# Nanobody substitutions against an AraC family regulator

The starting design is a nanobody (VHH) with this sequence: QVQLQESGGGLVQAGGSLRLSCAASGNIFFLFIMGWYRQAPGKEREFVAAITSRGVANYADSVKGRFTISRDNAKNTVYLQMNSLKPEDTAVYYCASPLRLYWGQGTQVTVSS

Its target is an AraC family transcriptional regulator from a Bacteroidales bacterium, possibly a single domain of it: MTKLYSKVLGLMEEKRPWLDGDFCVGQLAKRLFCSRSVLSKTINICSGHNFRWLVNYYRIIYAAALMKKDPYMKIEEVAKLSGFNTLPTFNSAFKLMMKERPSEYMARVREATLPRRLPSMSRGLRP

Predicted complex (target, then binder):
Amino acid sequence: MTKLYSKVLGLMEEKRPWLDGDFCVGQLAKRLFCSRSVLSKTINICSGHNFRWLVNYYRIIYAAALMKKDPYMKIEEVAKLSGFNTLPTFNSAFKLMMKERPSEYMARVREATLPRRLPSMSRGLRP
Amino acid sequence: QVQLQESGGGLVQAGGSLRLSCAASGNIFFLFIMGWYRQAPGKEREFVAAITSRGVANYADSVKGRFTISRDNAKNTVYLQMNSLKPEDTAVYYCASPLRLYWGQGTQVTVSS
């Protein structure tokens, strides 16, 4: 069981199949040469969550990283690039997992990257 | 956002032991799965071990039976107990979040003959 779960995590990390909005447990089972039942049981026991939760976990982490890399990207585009088919589904998953709305998170990231937090180098004496 | 800080590396003789620590801070969502990777000189980073917040661990074949990953969820700290160390375990060891999007600075482990 832990050997199969290790393969699940490896595939999620390396191949990122969850970026495909149609990614499903059947496709994962096919790639890992196991039954859907064994796979679902393994994910539940080893992670404490179902397949859909695990997929959204990776998608939301990826979305947060995209927002940090480009805090001016449109939220609709972040959702699409992260594997969500609809914006409402993205918004619900993001809020559930991050405990804030995507817009609130992105605003915090933008504020943290503002250059006006440091004195201007064009003013005053330069060493 | 997540900050990771490794510690506990050093020089040890073959057959010896070391315990690495990774102090993590930031959004607990990113800390659900934590892992250790290592990079030897001239090689790519390789997976060593990972652990879920439920304590379910998995290991690379090369370290099974010698290394133990554990975590203290109250302290947001992940540990790697390394026993029966071999010269080929010499590497910089990195703590990492999922998707390897956040890495610590690394801690050097050197195993002498």

Every structure and outcome here comes from computer prediction, and none from experiment. Residues are numbered sequentially along each chain, not by an antibody scheme.

The binder lays all three binding loops on a mostly helical surface. In CDR1, F29, F30, F32 and I33 cover a largely nonpolar patch around target Y57, I61 and M98. In CDR2, T52, V56 and N58 meet target Y5, C46 and S6, respectively. In CDR3, P98, L99 and L101 add nonpolar contacts, while R100 pairs with target E14. Each design is built from and compared with the reference, the best design so far.

Design 1. F29→M/F32→S replaces two CDR1 rings. F29 rests on target Y57, I60, I61, M97 and M98, and F32 on S47, H49, W53 and Y57. Predicted affinity falls. The pose shifts, leaving M29 with target M97 and a backbone hydrogen bond to Y57, and S32 with Y57 alone. Lost aromatic packing is the likely cost, though neither substitution is isolated.

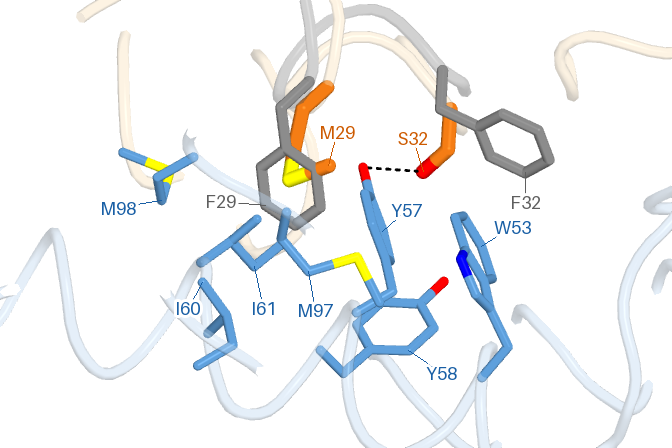
F29→M/F32→S near target W53, Y57, I61 and M97, with old side chains gray, new ones orange and target residues blue. Dashes in these pictures mark polar contacts in a single prediction; a bond that most other predictions lack is treated as absent in the text.

Design 2. Y102→H changes a CDR3 residue that only grazes target K68. Predicted affinity is essentially unchanged, and the reference stays. H102 has no stable contact, and binder N58 loses its hydrogen bond to target S6. Position 102 seems too peripheral to matter much.

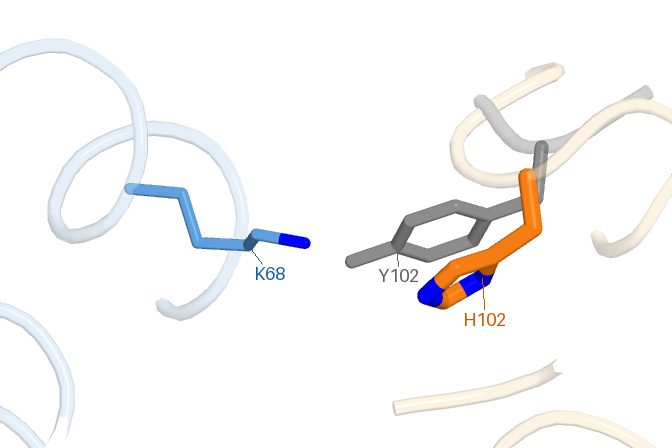
Y102→H beside target K68.

Design 3. F32→I/R100→L exchanges the ring lying on target S47, H49, W53 and Y57, and the arginine paired with target E14. The design is predicted to bind far worse. No reliable pose emerges, so contacts cannot explain the result.

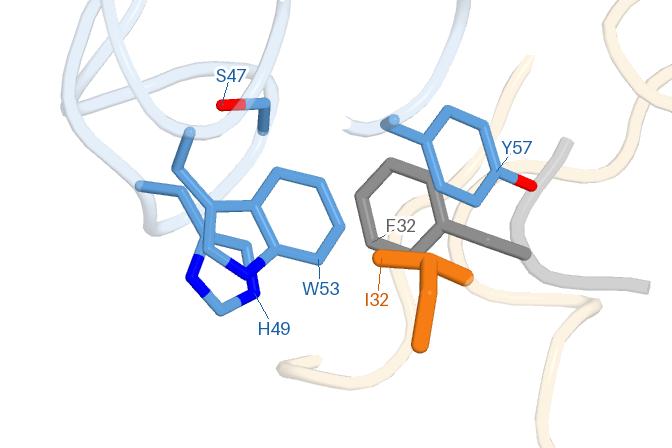
F32→I with target S47, H49, W53 and Y57.

Design 4. I33→L/N58→R alters two loops. I33 touches target Y57 and makes a backbone hydrogen bond to it, while N58 hydrogen-bonds to target S6. Predicted affinity rises, and this becomes the reference. L33 now lies against target E13, R58 spans S6 and G10, and binder F29 takes over the backbone bond to Y57. Leucine branches farther from the backbone than isoleucine, which may let CDR1 settle differently, but either substitution could contribute.

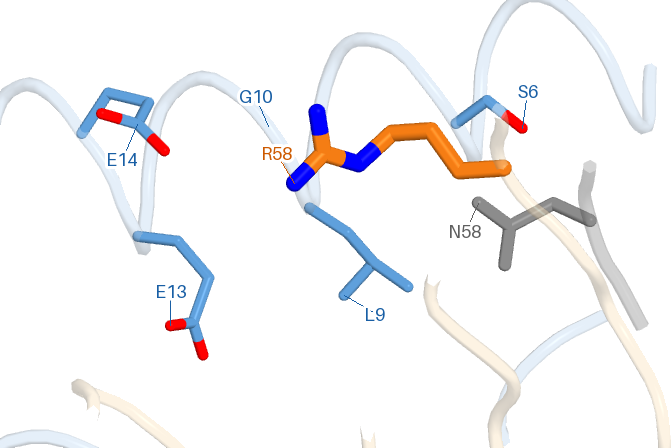
N58→R near target S6, G10 and E13.

Design 5. P98→A removes a CDR3 proline seated on target Y57 and I61. Predicted affinity drops, so proline stays. A98 keeps only I61, and binder F29 loses its backbone bond to Y57. A new salt bridge from binder R58 to target E13 does not compensate. Proline probably supplies both packing surface and loop stiffness.

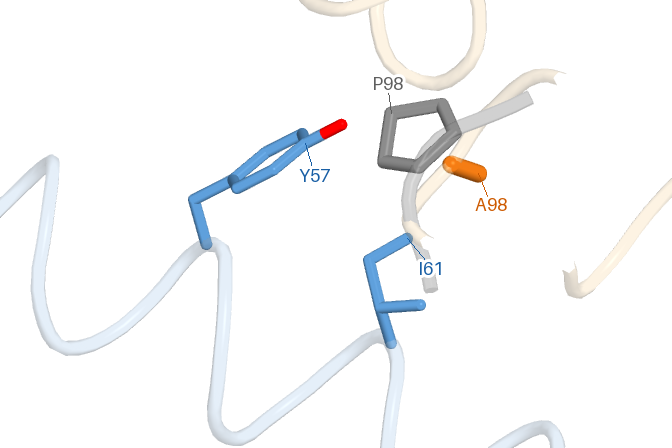
P98→A with target Y57 and I61, the old binder superimposed on the new pose.

Design 6. F30→Y/F32→W enlarges two rings: F30 contacts target I61, A64 and M98, and F32 contacts S47, W53 and Y57. Predicted affinity falls sharply, and the pair is discarded. The binder cannot be placed with confidence. Crowding or a buried hydroxyl is plausible, but no contacts are available to support either idea.

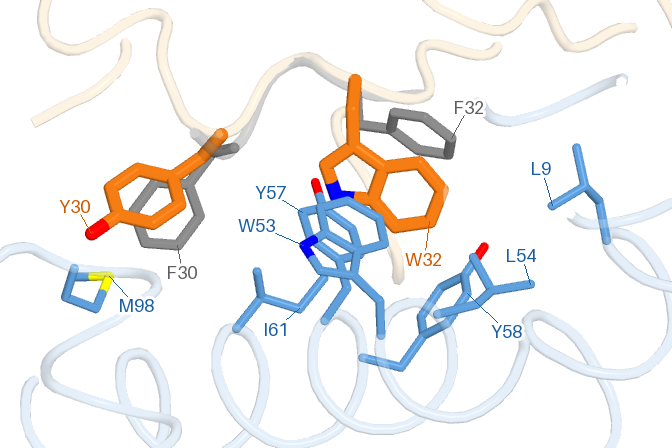
F30→Y/F32→W overlaid on the earlier pose, near target W53, Y57, I61 and M98.

Design 7. T52→A trims a CDR2 residue that now only brushes target Y5 and L9. This design is predicted to bind better and becomes the reference. A52 touches just as lightly, but binder F32 gains target L54, L33 gains L9, and V56 gains T2. A smaller side chain may let the surrounding residues approach more closely.

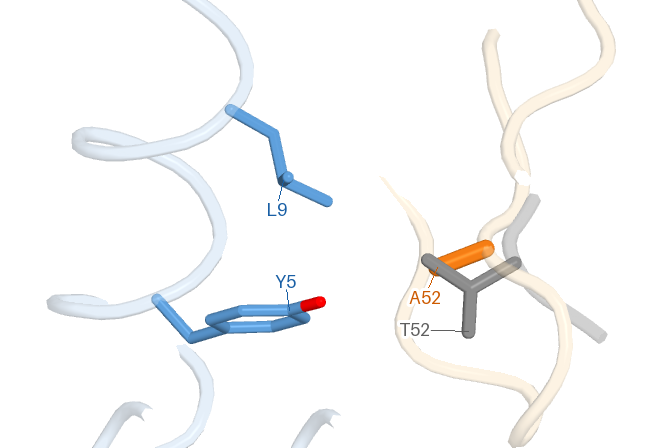
T52→A beside target Y5 and L9.

Design 8. L33→I restores the starting residue where leucine contacts target L9 and E13. Predicted affinity falls, and leucine is retained. I33 keeps L9 and returns to Y57, but gives up E13, while binder F29 and F32 lose their backbone bonds to Y57. This single substitution shows that leucine itself helps here, probably through shape, since the two residues are isomers.

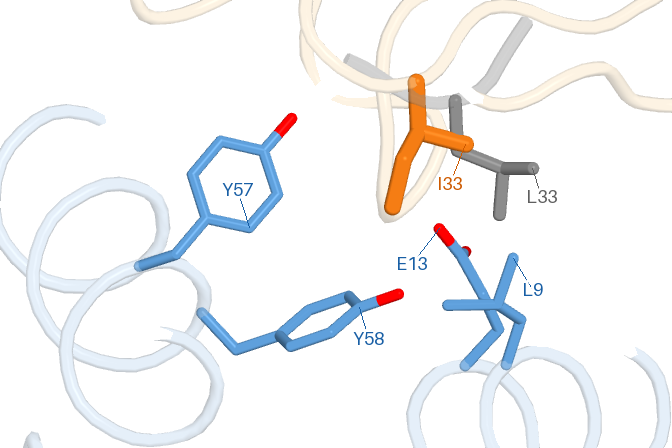
L33→I among target L9, E13, Y57 and Y58.

Design 9. F30→L/L101→I changes the ring on target I61, A64 and M98, and the leucine on target I61 and A65. The pair is predicted to bind worse. L30 has no lasting contact, I101 keeps only A65, and binder F29 loses target I60 and I61. Both substitutions preserve hydrophobicity, so reach and shape are the likelier problems.

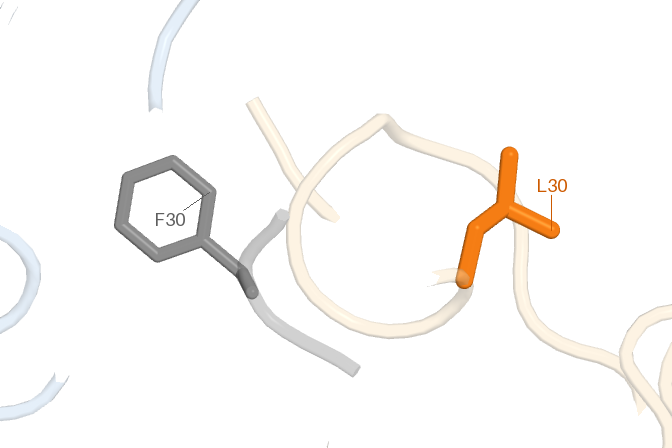
F30→L, the old binder superimposed on the new pose, with no target residue near enough to draw.

Design 10. V56→G deletes a side chain nestled against target T2, Y5 and C46. Predicted affinity declines. G56 merely skims target S6, and binder R54 loses its hydrogen bond to the backbone of target I45. Although contacts appear elsewhere, they apparently cannot replace valine's packing, and glycine may also loosen the loop.

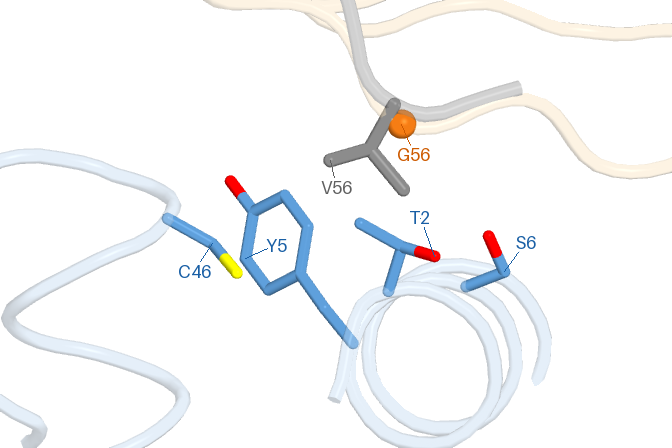
V56→G with target T2, Y5, S6 and C46.

Design 11. A57→Y/L99→H changes an alanine that scarcely meets target S6 and a leucine surrounded by target E13, W18, Y58, I61 and Y62, with a backbone bond to E13. Predicted affinity falls steeply. In the shifted pose, binder Y57 still only grazes S6, while H99 loses target E13 and Y58. Polar histidine probably suits this aromatic pocket poorly, though the added tyrosine may share the blame.

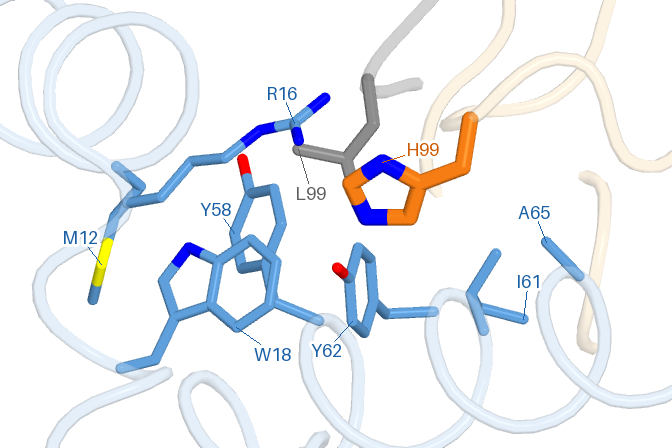
L99→H among target W18, Y58, I61 and Y62.

Design 12. R58→V/R100→M removes two positive charges. R58 lies along target S6 and G10, while R100 forms a salt bridge with target E14, close to the like-charged R16. The result is predicted to bind far worse. V58 touches target S6 and L9, and M100 finds no steady partner. Losing the salt bridge may outweigh any relief of repulsion, but position 58 could also matter.

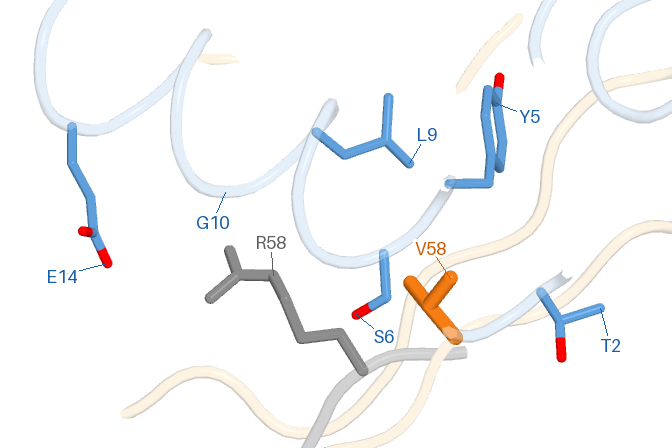
R58→V near target S6, L9 and G10.

Design 13. P98→A returns, now with A52 present and the proline still on target Y57 and I61. Predicted affinity again falls, leaving design 7 as the reference. This time A98 keeps Y57 and loses I61, and binder F29 once more loses its backbone bond to Y57. The repeat suggests that proline helps seat CDR1 as well as its own loop.

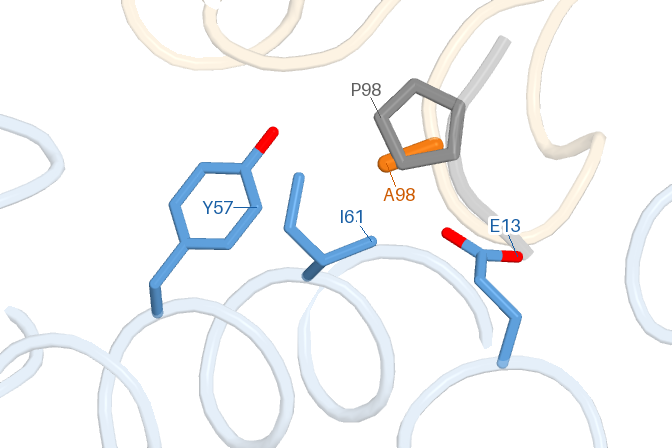
P98→A with target E13, Y57 and I61.

Design 14. A52→G/S53→N changes adjacent CDR2 residues. A52 lightly touches target Y5 and L9, and S53 has no consistent contact. Predicted affinity rises, and both substitutions enter the reference. N53 rests against target S47 and hydrogen-bonds to its backbone, G52 grazes L9, and binder R54 gains target C46. Asparagine's longer polar side chain plausibly supplies the reach, perhaps helped by glycine's flexibility, but their effects are not separated.

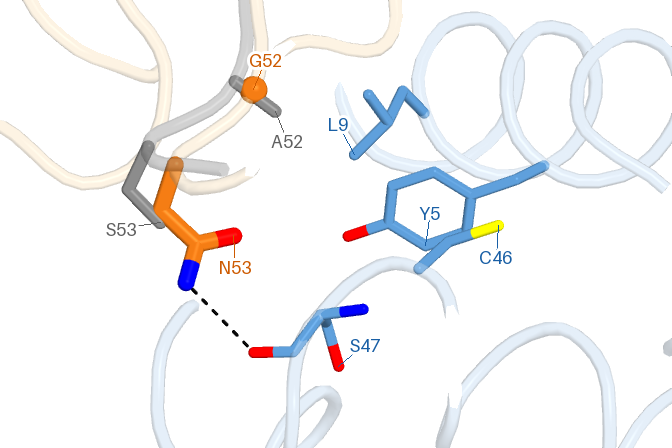
A52→G/S53→N near target Y5, L9, C46 and S47.

Design 15. R54→K/V56→L makes two conservative swaps. R54 hydrogen-bonds to the backbone of target I45 and contacts C46 and S47, while V56 contacts T2, Y5, S6 and C46. Predicted affinity falls a long way. K54 keeps the hydrogen bond but loses C46, L56 loses Y5 and S6, and binder R58 leaves target G10. This region seems to need a particular shape beyond charge and hydrophobicity.

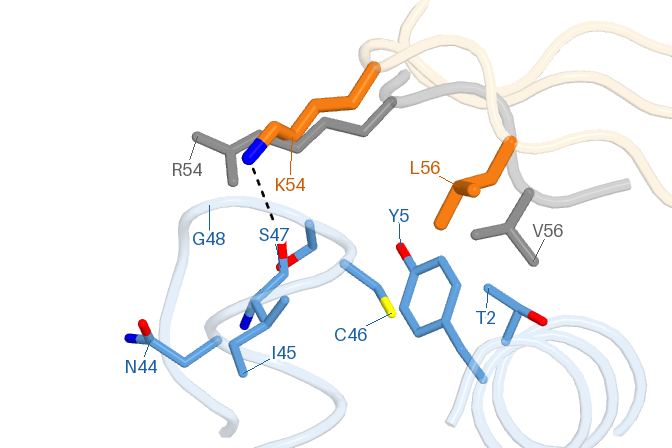
R54→K/V56→L with target T2, Y5, I45, C46 and S47.

Design 16. R54→H/L99→W puts rings in place of the arginine at target I45, C46 and S47 and the leucine in the pocket around target W18. It is predicted to bind far worse. H54 loses the hydrogen bond to I45. W99 keeps the pocket's nonpolar contacts and reaches target R16, but loses E13 and the backbone bond to it. The missing hydrogen bonds and tryptophan's bulk may all contribute.

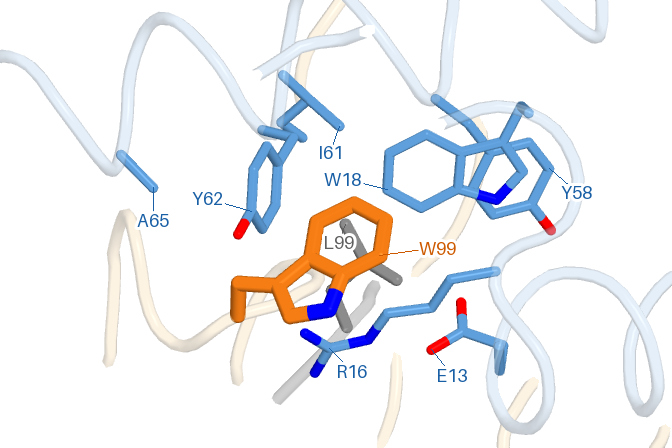
L99→W among target E13, R16, W18, Y58 and Y62.

The best design overall is design 14, which carries I33→L/T52→G/S53→N/N58→R and is predicted to bind far better than the start. Its sequence is: QVQLQESGGGLVQAGGSLRLSCAASGNIFFLFLMGWYRQAPGKEREFVAAIGNRGVARYADSVKGRFTISRDNAKNTVYLQMNSLKPEDTAVYYCASPLRLYWGQGTQVTVSS

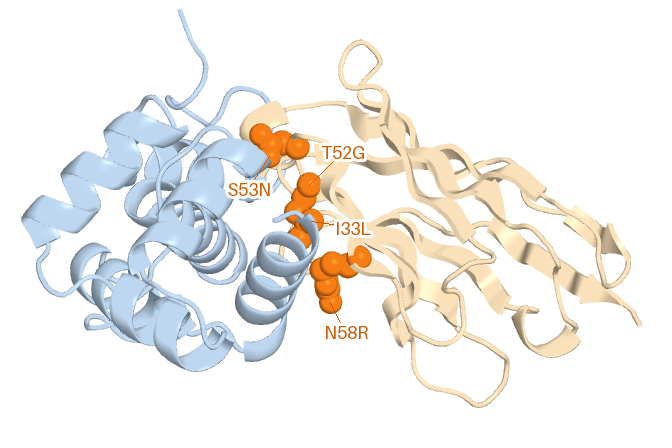
The final complex, with the target pale blue, the binder pale orange and side chains that differ from the start as orange spheres.

Against this target, the predictions favor a closely fitted nonpolar core around target Y57 and I61. The binder supplies it with phenylalanines at 29, 30 and 32, proline at 98, and leucines at 99 and 101, with L99 in the pocket lined by target W18, Y58 and Y62. Alongside, they favor leucine at 33, a very small residue at 52 and valine at 56. At the polar edge, binder N53 and R54 reach the target backbone at S47 and I45, R58 lies along S6 and G10, and R100 pairs with E14. Single substitutions support the preferences at 33, 52, 56 and 98, while the rest are inferred from pairs. The predictions argue against shrinking or enlarging the CDR1 rings, putting a polar or bulky ring at 99, stripping the interface arginines, or assuming that a chemically similar side chain will fit the same space.